The target is ribosome association toxin RatA from a Bdellovibrionales bacterium.

Target sequence, possibly one domain of the protein: MSQIKCSRRITATKTQVFDYMLSPENWPDLLRQDIEVEVKVAPEDLKEGNVYKLNMTRFGFSQPVELNILNCINKSSVTYKQTHGLFSRWVHTQTFEDLEGGETLVTDIVEYQLPLGLLGYLLDDLLIRQDMKNILERRLDTVVSHFS

Starting minibinder sequence: NAEAREEKRKFMTEEVWQLMSLQAELEDNGGRATEELMEKFEEIARKFRRFIRELEEIIEEEDDEDDRRYFRKLKRLVTALLEQVEEEIEALQ

Structure prediction before any mutation:
Amino acid sequence: MSQIKCSRRITATKTQVFDYMLSPENWPDLLRQDIEVEVKVAPEDLKEGNVYKLNMTRFGFSQPVELNILNCINKSSVTYKQTHGLFSRWVHTQTFEDLEGGETLVTDIVEYQLPLGLLGYLLDDLLIRQDMKNILERRLDTVVSHFS
Amino acid sequence: NAEAREEKRKFMTEEVWQLMSLQAELEDNGGRATEELMEKFEEIARKFRRFIRELEEIIEEEDDEDDRRYFRKLKRLVTALLEQVEEEIEALQ
């Protein structure tokens, strides 16, 4: 089991940042540097149990991905679990905290497990952990740029 | 050297993501491979065989102990991945 945590200070209110990052129409732009995202199904609200269905393409390979909302505290946090996708386990939590001066601290926490059994641990240590961290940081940098 | 390590790391990252994608596609097909999917597994196996040969040459020529250790570790990892891919190809036939 691996965990990655990334944070950025955003020059916008908690509500503005939350609404931007949780609006599925923005997900393709947020990940554009790394992953081509197509949103197939998005729920009308962020209720627990609601499902997103995506198609994600990277390095010429496309995969359907399904994410289930495990928990949402309006404008403050949301947690997604992969119910279909590339990972044996994937849980993504985003938190949004008010800072002085009307800014927001956004934190991405991803807990994941690679497939491939024992080799998955070695691949994570040598290759995938840094790659995932870079993807998440570039995603947050896009948020920073959007509100700058 | 750091540039060579980064180049090989990027190559392996791409191939591992592709392998993970192929395995997810296989699972979506109920564990059955189409001709196209099988060819993709075989292509990854060919890439891994080529990469192992490249690593052997790099290891032989490398003077720096830390770099040799890194490339040997990478070679062991790719060799294990290749064996797993070859076993999967065999099982799917």
């Amino acid at each position: 089991m691996s965990q990655i945590k990334c944070s950025r200070r955003i020059t916008a209110t908690k509500t503005q940042v939350f609404d931007y990052m949780l609006s599925p129409e923005n997900w393709p732009d947020l990940l554009r540097q790394d992953i081509e995202v197509e949103v197939k199904v998005a729920p009308e609200d962020l209720k627990e149990g609601n499902v997103y269905k995506l198609n994600m393409t990277r390095f010429g390979f496309s995969q359907p991905v399904e994410l289930n909302i495990l928990n949402c505290i309006n404008k403050s946090s949301v947690t997604y679990k992969q119910t279909h996708g590339l990972f044996s386990r994937w849980v993504h939590t985003q938190t949004f905290e008010d800072l002085e001066g009307g800014e927001t601290l956004v934190t991405d926490i991803v807990e994941y497990q690679l497939p491939l059994g024992l080799l998955g641990y070695l691949l994570d240590d040598l290759l995938i952990r840094q790659d995932m961290k870079n993807i998440l940081e570039r995603r947050l940098d896009t948020v920073v740029s959007h509100f700058s | 050297n750091a540039e060579a390590r980064e180049e090989k790391r990027k190559f392996m990252t791409e191939e591992v993501w592709q392998l993970m994608s192929l395995q997810a596609e296989l699972e979506d097909n109920g564990g059955r491979a189409t001709e196209e999917l099988m060819e993709k597994f075989e292509e990854i196996a060919r890439k891994f065989r080529r990469f192992i040969r490249e690593l052997e040459e790099i290891i032989e020529e490398e003077d720096d102990e830390d770099d040799r250790r890194y490339f040997r570790k990478l070679k062991r990892l790719v060799t294990a991945l290749l064996e797993q891919v070859e076993e999967e190809i065999e099982a799917l036939q």

Every structure and outcome here is a computed prediction, not a measurement.

## Variant 1: V16I+L22D

Problem: In the binder's first helix, V16 rests against target L123 and I128, and L22 against target F61. Is predicted binding increased, decreased or unchanged by V16I+L22D?

Solution: Decreased, so the starting design remains the current lead. I16 keeps both partners, but D22 makes no lasting contact. Binder Q18 also loses its hydrogen bond to the target F59 backbone, and binder S21 leaves target F61. A carboxylate may be unwelcome beside that aromatic ring, though neither mutation is tested alone.

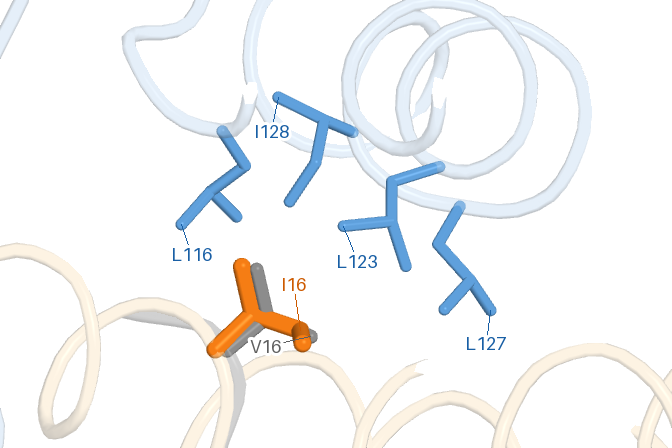
V16I, with the old side chain gray, the new one orange, and target L116, L123, L127 and I128 blue. The close-ups each come from a single predicted structure, whose polar contacts are dashed; the description keeps to bonds found in a majority of the models.

## Variant 2: E14K+L22A

Problem: On the binder's first helix, E14 touches target F59 and L22 touches target F61. Is E14K+L22A likely to hurt the interaction?

Solution: No, it is predicted to help, and both mutations enter the current lead. K14 still meets target F59, while A22 only grazes target F61, and binder Q23 draws back from target L116. These contacts do not explain the gain. Lysine may suit an aromatic neighbour better than glutamate does, and position 22 apparently needs no large side chain.

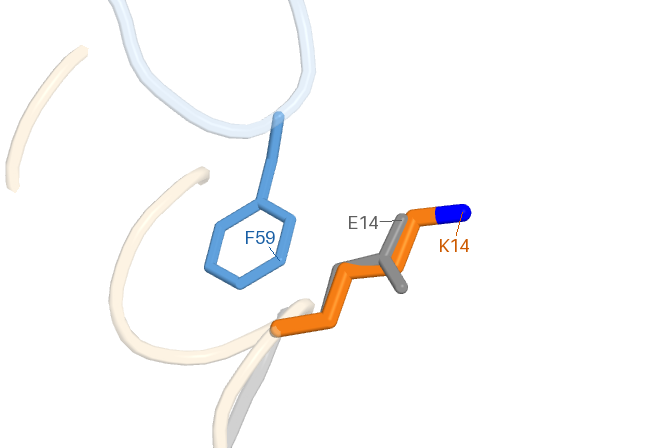
E14K beside target F59.

## Variant 3: Q18S+L77I

Problem: Binder Q18 hydrogen-bonds to the target F59 backbone and touches target F61, while L77, in the binder's third helix, meets target L122 and L123. Is Q18S+L77I an improvement or a regression over the current lead?

Solution: A predicted regression, and it is dropped. I77 keeps both leucine partners and S18 still touches target F61, but the backbone hydrogen bond disappears. Binder S21 adds contact with target Q63, and binder Y70 replaces K73 against target L126. Serine is probably too short to make glutamine's bond, although isoleucine's branching could also cost something.

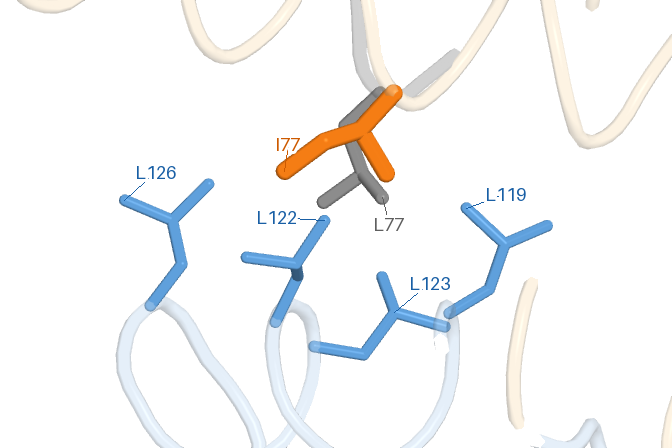
L77I among target L119, L122, L123 and L126.

## Variant 4: S21H+Q23N

Problem: In the binder's first helix, S21 touches target F61 and hydrogen-bonds to target Q63, while Q23 just brushes target L116. Does S21H+Q23N improve binding over the current lead?

Solution: No, predicted binding declines, and neither mutation is kept. H21 lies against target F61 and L86 without the hydrogen bond, and N23 stays marginal. Binder W17 trades target R58 for I128. The small serine hydroxyl plausibly fits here better than an imidazole ring, though Q23N may share the blame.

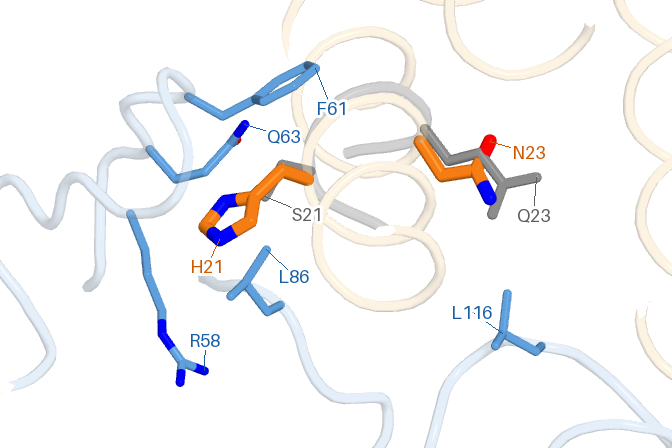
S21H+Q23N with target R58, F61, Q63, L86 and L116.

## Variant 5: I44L+R69K

Problem: Neither I44 in the binder's second helix nor R69 in its third touches the target consistently. What is your best estimate: does I44L+R69K strengthen, weaken or preserve binding?

Solution: It roughly preserves it, by this prediction, and the current lead stays. Neither new side chain settles against the target. Both swaps conserve chemical character, which probably explains why so little changes.

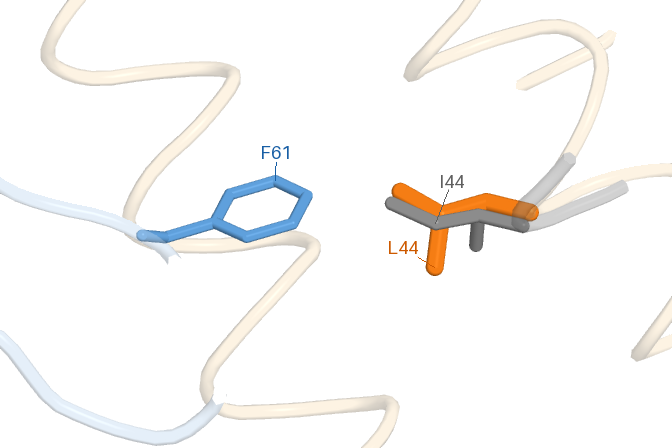
I44L shown with target F61.

## Variant 6: R9K+K14M+A24L

Problem: Along the binder's first helix, R9 meets target L127, K14 meets target F59, and A24 scarcely reaches target L86. How would you classify binding after R9K+K14M+A24L: increased, decreased or unchanged?

Solution: Increased, as modelled, and all three mutations are carried forward. K9 and M14 keep their predecessors' partners, while L24 now lies against target Q63, G85 and L86. Leucine covering surface that alanine leaves open is the likeliest explanation, but its share cannot be separated from the others.

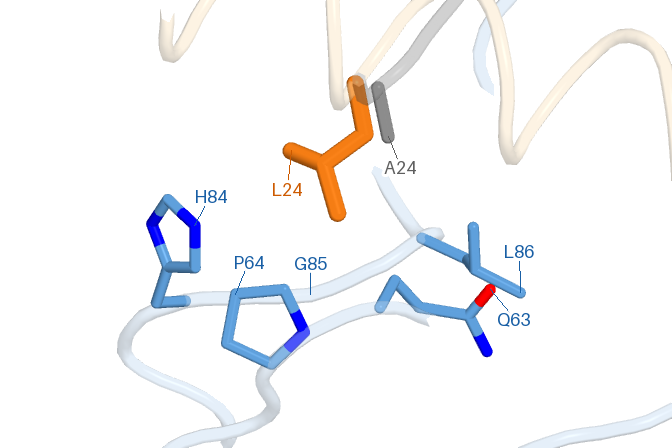
A24L with target Q63, P64, H84, G85 and L86.

## Variant 7: K40A+Y70F

Problem: K40, in the binder's second helix, leans on target F61, and Y70, in the third, on target L126. Would you expect K40A+Y70F to hurt the interaction?

Solution: No, the predicted interaction stays about the same, and the variant is not adopted. A40 and F70 keep those same partners. This suggests that neither the lysine's charge nor the tyrosine's hydroxyl contributes much against these nonpolar side chains.

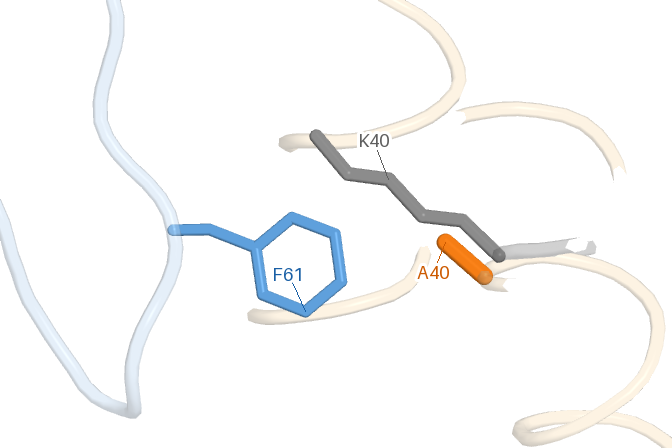
K40A beside target F61.

## Variant 8: M12F+M14W

Problem: Two methionines on the binder's first helix, M12 and M14, touch target L127 and F59 respectively. In terms of binding, is M12F+M14W an improvement or a regression?

Solution: A large predicted regression, so the current lead stands. F12 reaches target L123 as well as L127, and W14 stays on target F59. Binder W17 gains a hydrogen bond to target D131, and binder L24 reaches target H84. Added contacts cannot account for the decline. Perhaps bulky, rigid rings fit poorly where flexible chains can adapt.

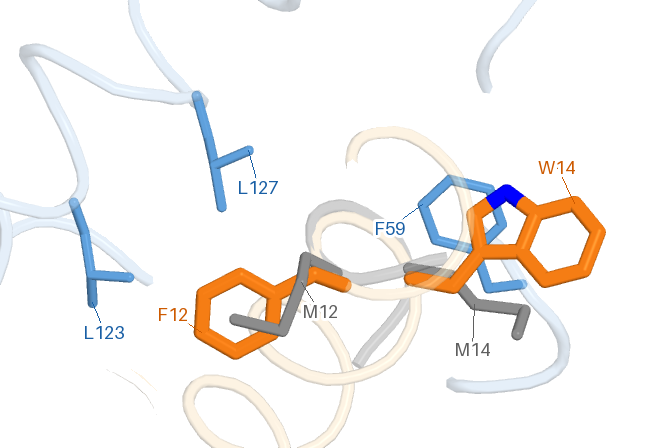
M12F+M14W with target F59, L123 and L127.

## Variant 9: E15L+Y70L

Problem: E15, in the binder's first helix, has no regular target partner, while Y70, in the third, touches target L126. Compared with the current lead, does E15L+Y70L have improved binding?

Solution: Yes, predicted binding improves, and this becomes the current lead. L15 still has no partner, and L70 stays on target L126. Binder L74 now joins it there, and binder I44 meets target F61. The two leucines may help the helices settle against these hydrophobic residues, an indirect effect that could come from either mutation.

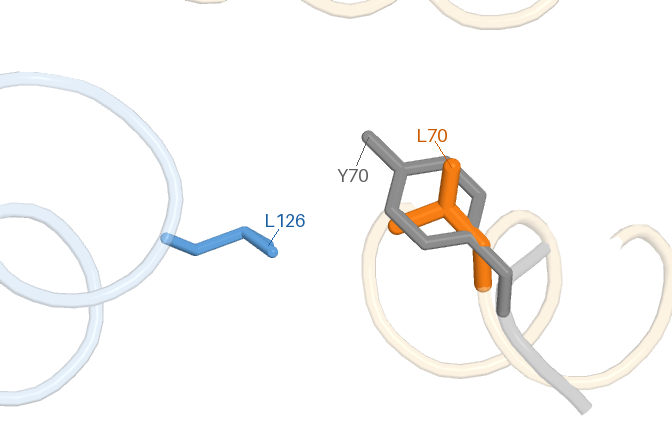
Y70L beside target L126.

## Variant 10: T13Y+A80F

Problem: T13, in the binder's first helix, sits against target D131, and A80, in the third, against target L119. Would you estimate that T13Y+A80F strengthens, weakens or preserves binding?

Solution: It weakens it, by this computed estimate, and is set aside. Both rings keep the old partners and Y13 adds target F59, but binder M20 loses target L116. Large rings replacing small residues may push neighbouring parts of the interface apart.

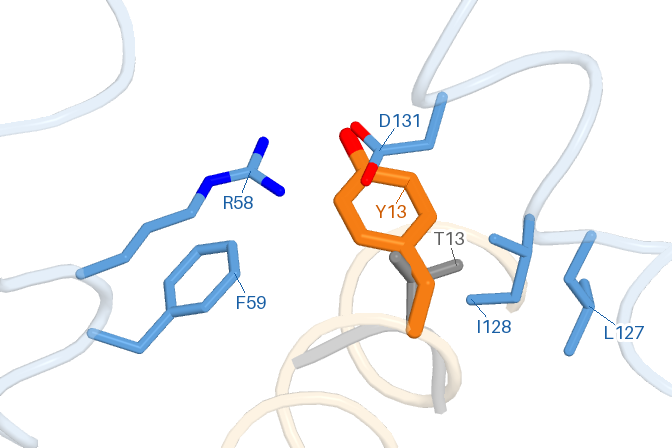
T13Y with target R58, F59, L127, I128 and D131.

## Variant 11: M14K+Q84V

Problem: Binder M14 touches target F59, and Q84, in the binder's third helix, only skims target L119. Does M14K+Q84V leave binding increased, decreased or unchanged?

Solution: Essentially unchanged in the prediction, and the current lead is retained. K14 keeps target F59 and V84 remains peripheral, while binder M20 loses target L116. Lysine and methionine both offer a long, flexible chain, which may be all that the phenyl ring needs.

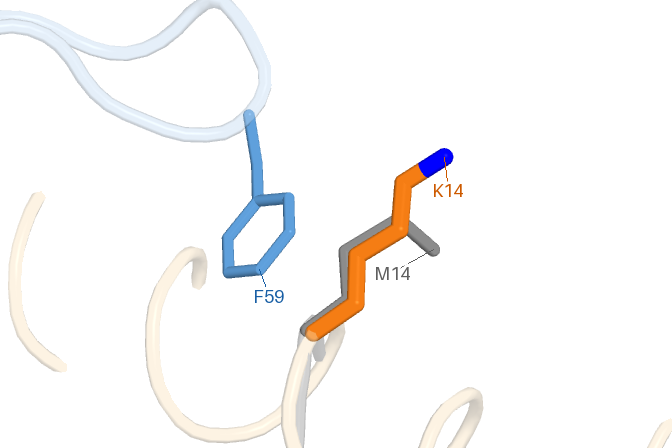
M14K beside target F59.

## Variant 12: M14K+K73Q

Problem: Binder M14 lies on target F59, and K73, in the binder's third helix, on target L126. Is M14K+K73Q likely to harm the interaction?

Solution: No, it is expected to stay much the same, and neither mutation is taken up. Both positions hold their partners, while binder W17 gains target I35 and binder V16 loses target I128. Position 73 probably contacts the leucine through its methylene groups, which glutamine also supplies.

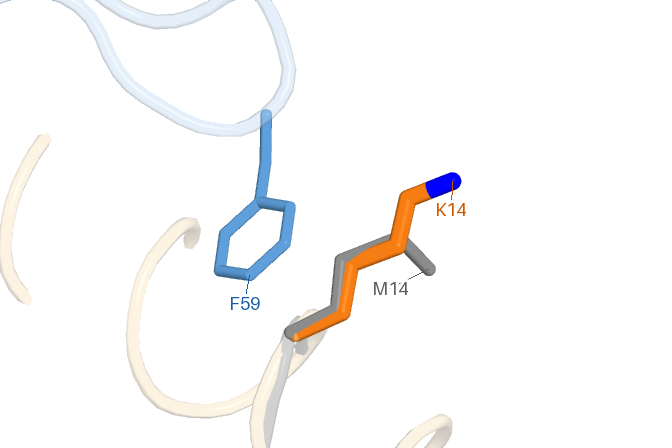
M14K shown with target F59.

## Variant 13: K40Q+L81F

Problem: Binder K40 touches target F61, and L81, in the binder's third helix, nestles against target L119 and L123. Is K40Q+L81F an improvement on the current lead or a regression?

Solution: A regression in modelled binding, and it is discarded. Q40 keeps its partner and F81 adds target L116. Binder M12 and L74 gain target L123 and L127 respectively, but binder V16 and L77 lose target I128 and L123. Since position 40 tolerates alanine in variant 7, the likelier cause is phenylalanine disturbing the fit among the leucines.

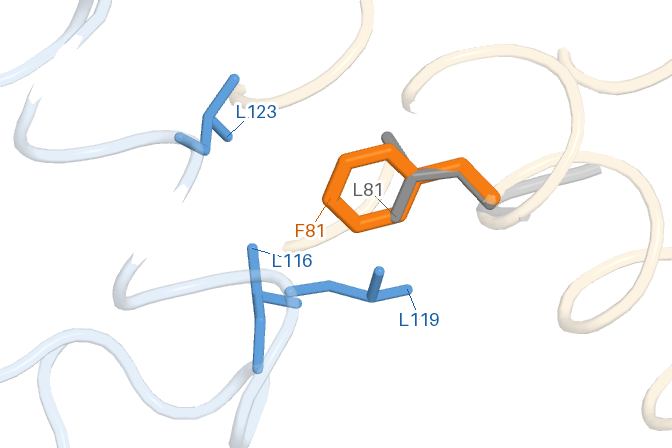
L81F among target L116, L119 and L123.

## Variant 14: M14K+Q23L

Problem: On the binder's first helix, M14 meets target F59, while Q23 hardly reaches target L116. Can you tell whether M14K+Q23L improves binding over the current lead?

Solution: No improvement is predicted: binding is on a par, and the current lead stays. K14 holds target F59, L23 still only grazes target L116, and binder M20 loses that leucine. Extra hydrophobicity seems to bring little where a side chain is so loosely engaged.

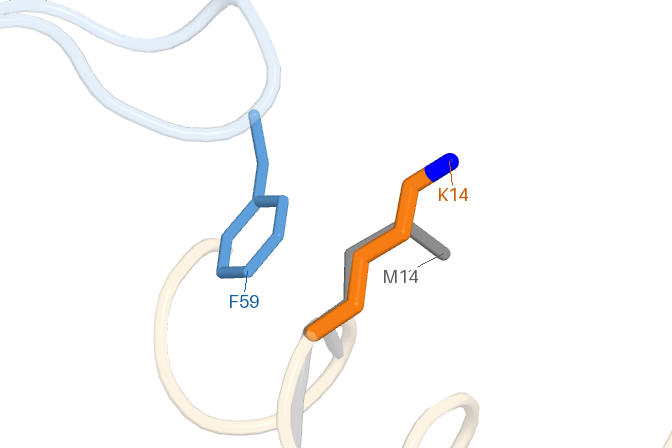
M14K next to target F59.

## Variant 15: M12L+M14K+E43R

Problem: Binder M12 and M14 touch target L127 and F59, while E43, in the binder's second helix, has no persistent contact. By your estimate, does M12L+M14K+E43R strengthen, weaken or preserve binding?

Solution: It preserves it, more or less, as computed, and is not carried forward. L12 and K14 keep the same partners, and R43 finds none. Binder K9 gains target L126 as binder V16 loses target I128. Leucine, nonpolar and close to methionine in size, appears an adequate substitute at position 12.

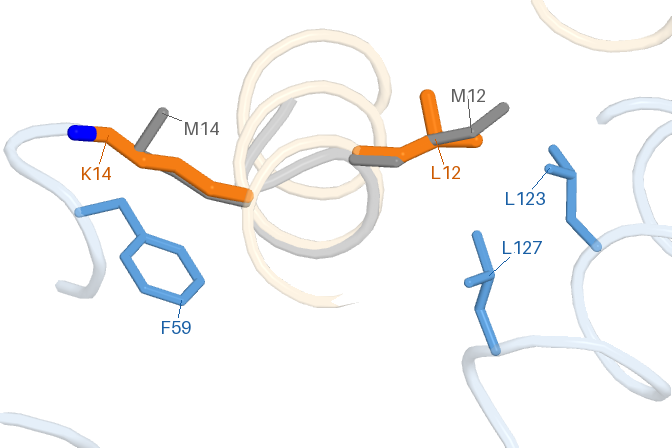
M12L+M14K with target F59, L123 and L127.

## Variant 16: L19P+M20V

Problem: Within the binder's first helix, L19 lightly touches target L116, and M20 lies along target loop residues L114, P115 and L116. Is binding increased, decreased or unchanged by L19P+M20V?

Solution: Greatly decreased, as predicted, and the variant is rejected. P19 has no stable contact, and V20 touches target L86 and L116 but gives up L114 and P115. Binder W17 shifts from target R58 to F87, L114 and I128. Binder Q18 loses its hydrogen bond to target F59, and binder I44 leaves target F61. Proline lacks the amide hydrogen that a helix needs and probably distorts this one, while valine may be too short to span the loop.

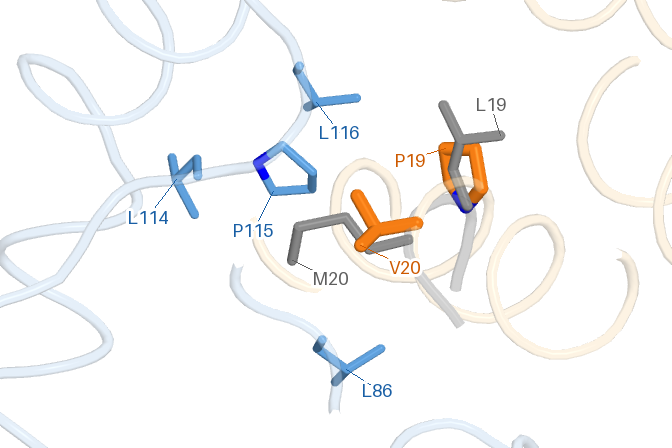
L19P+M20V with target L86, L114, P115 and L116.

## What the target wants

The best design is variant 9, which carries R9K+E14M+E15L+L22A+A24L+Y70L and is predicted to bind far better than the start.

Final sequence: NAEAREEKKKFMTMLVWQLMSAQLELEDNGGRATEELMEKFEEIARKFRRFIRELEEIIEEEDDEDDRRLFRKLKRLVTALLEQVEEEIEALQ

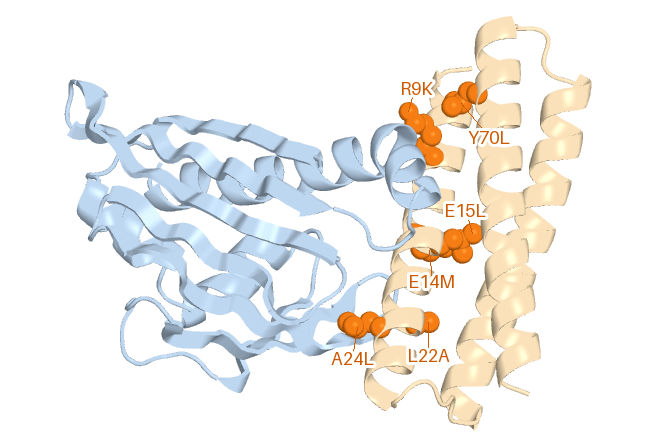
The whole final complex, with the target pale blue, the binder pale orange and side chains that differ from the start as orange spheres.

The predictions favor a largely hydrophobic interface centred on an unbroken first helix. Binder W17 lies against target R58, F59 and L86, binder M20 covers the target's L114 to P115 to L116 loop, and binder L24 reaches target Q63 and G85. Nonpolar, nonaromatic side chains at binder positions 12, 16, 70, 74, 77, 80 and 81 meet the target's leucine-rich helical surface from L119 to I128, while binder I44 rests on target F61.

Hydrogen bonds run from binder W17, Q18, S21 and D28 to target D131, the F59 backbone, Q63 and H84 respectively. The predictions favor keeping Q18 and S21, while W17 and D28 are never varied. Binder position 14 accepts methionine or lysine, alanine suffices at 22, and 40, 73 and 84 appear tolerant.

They disfavor variants with proline in the first helix, a shortened side chain at 20, aspartate at 22, or aromatic rings at 12, 13, 14, 80 or 81. Because these mutations all come in pairs, each individual warning remains an inference.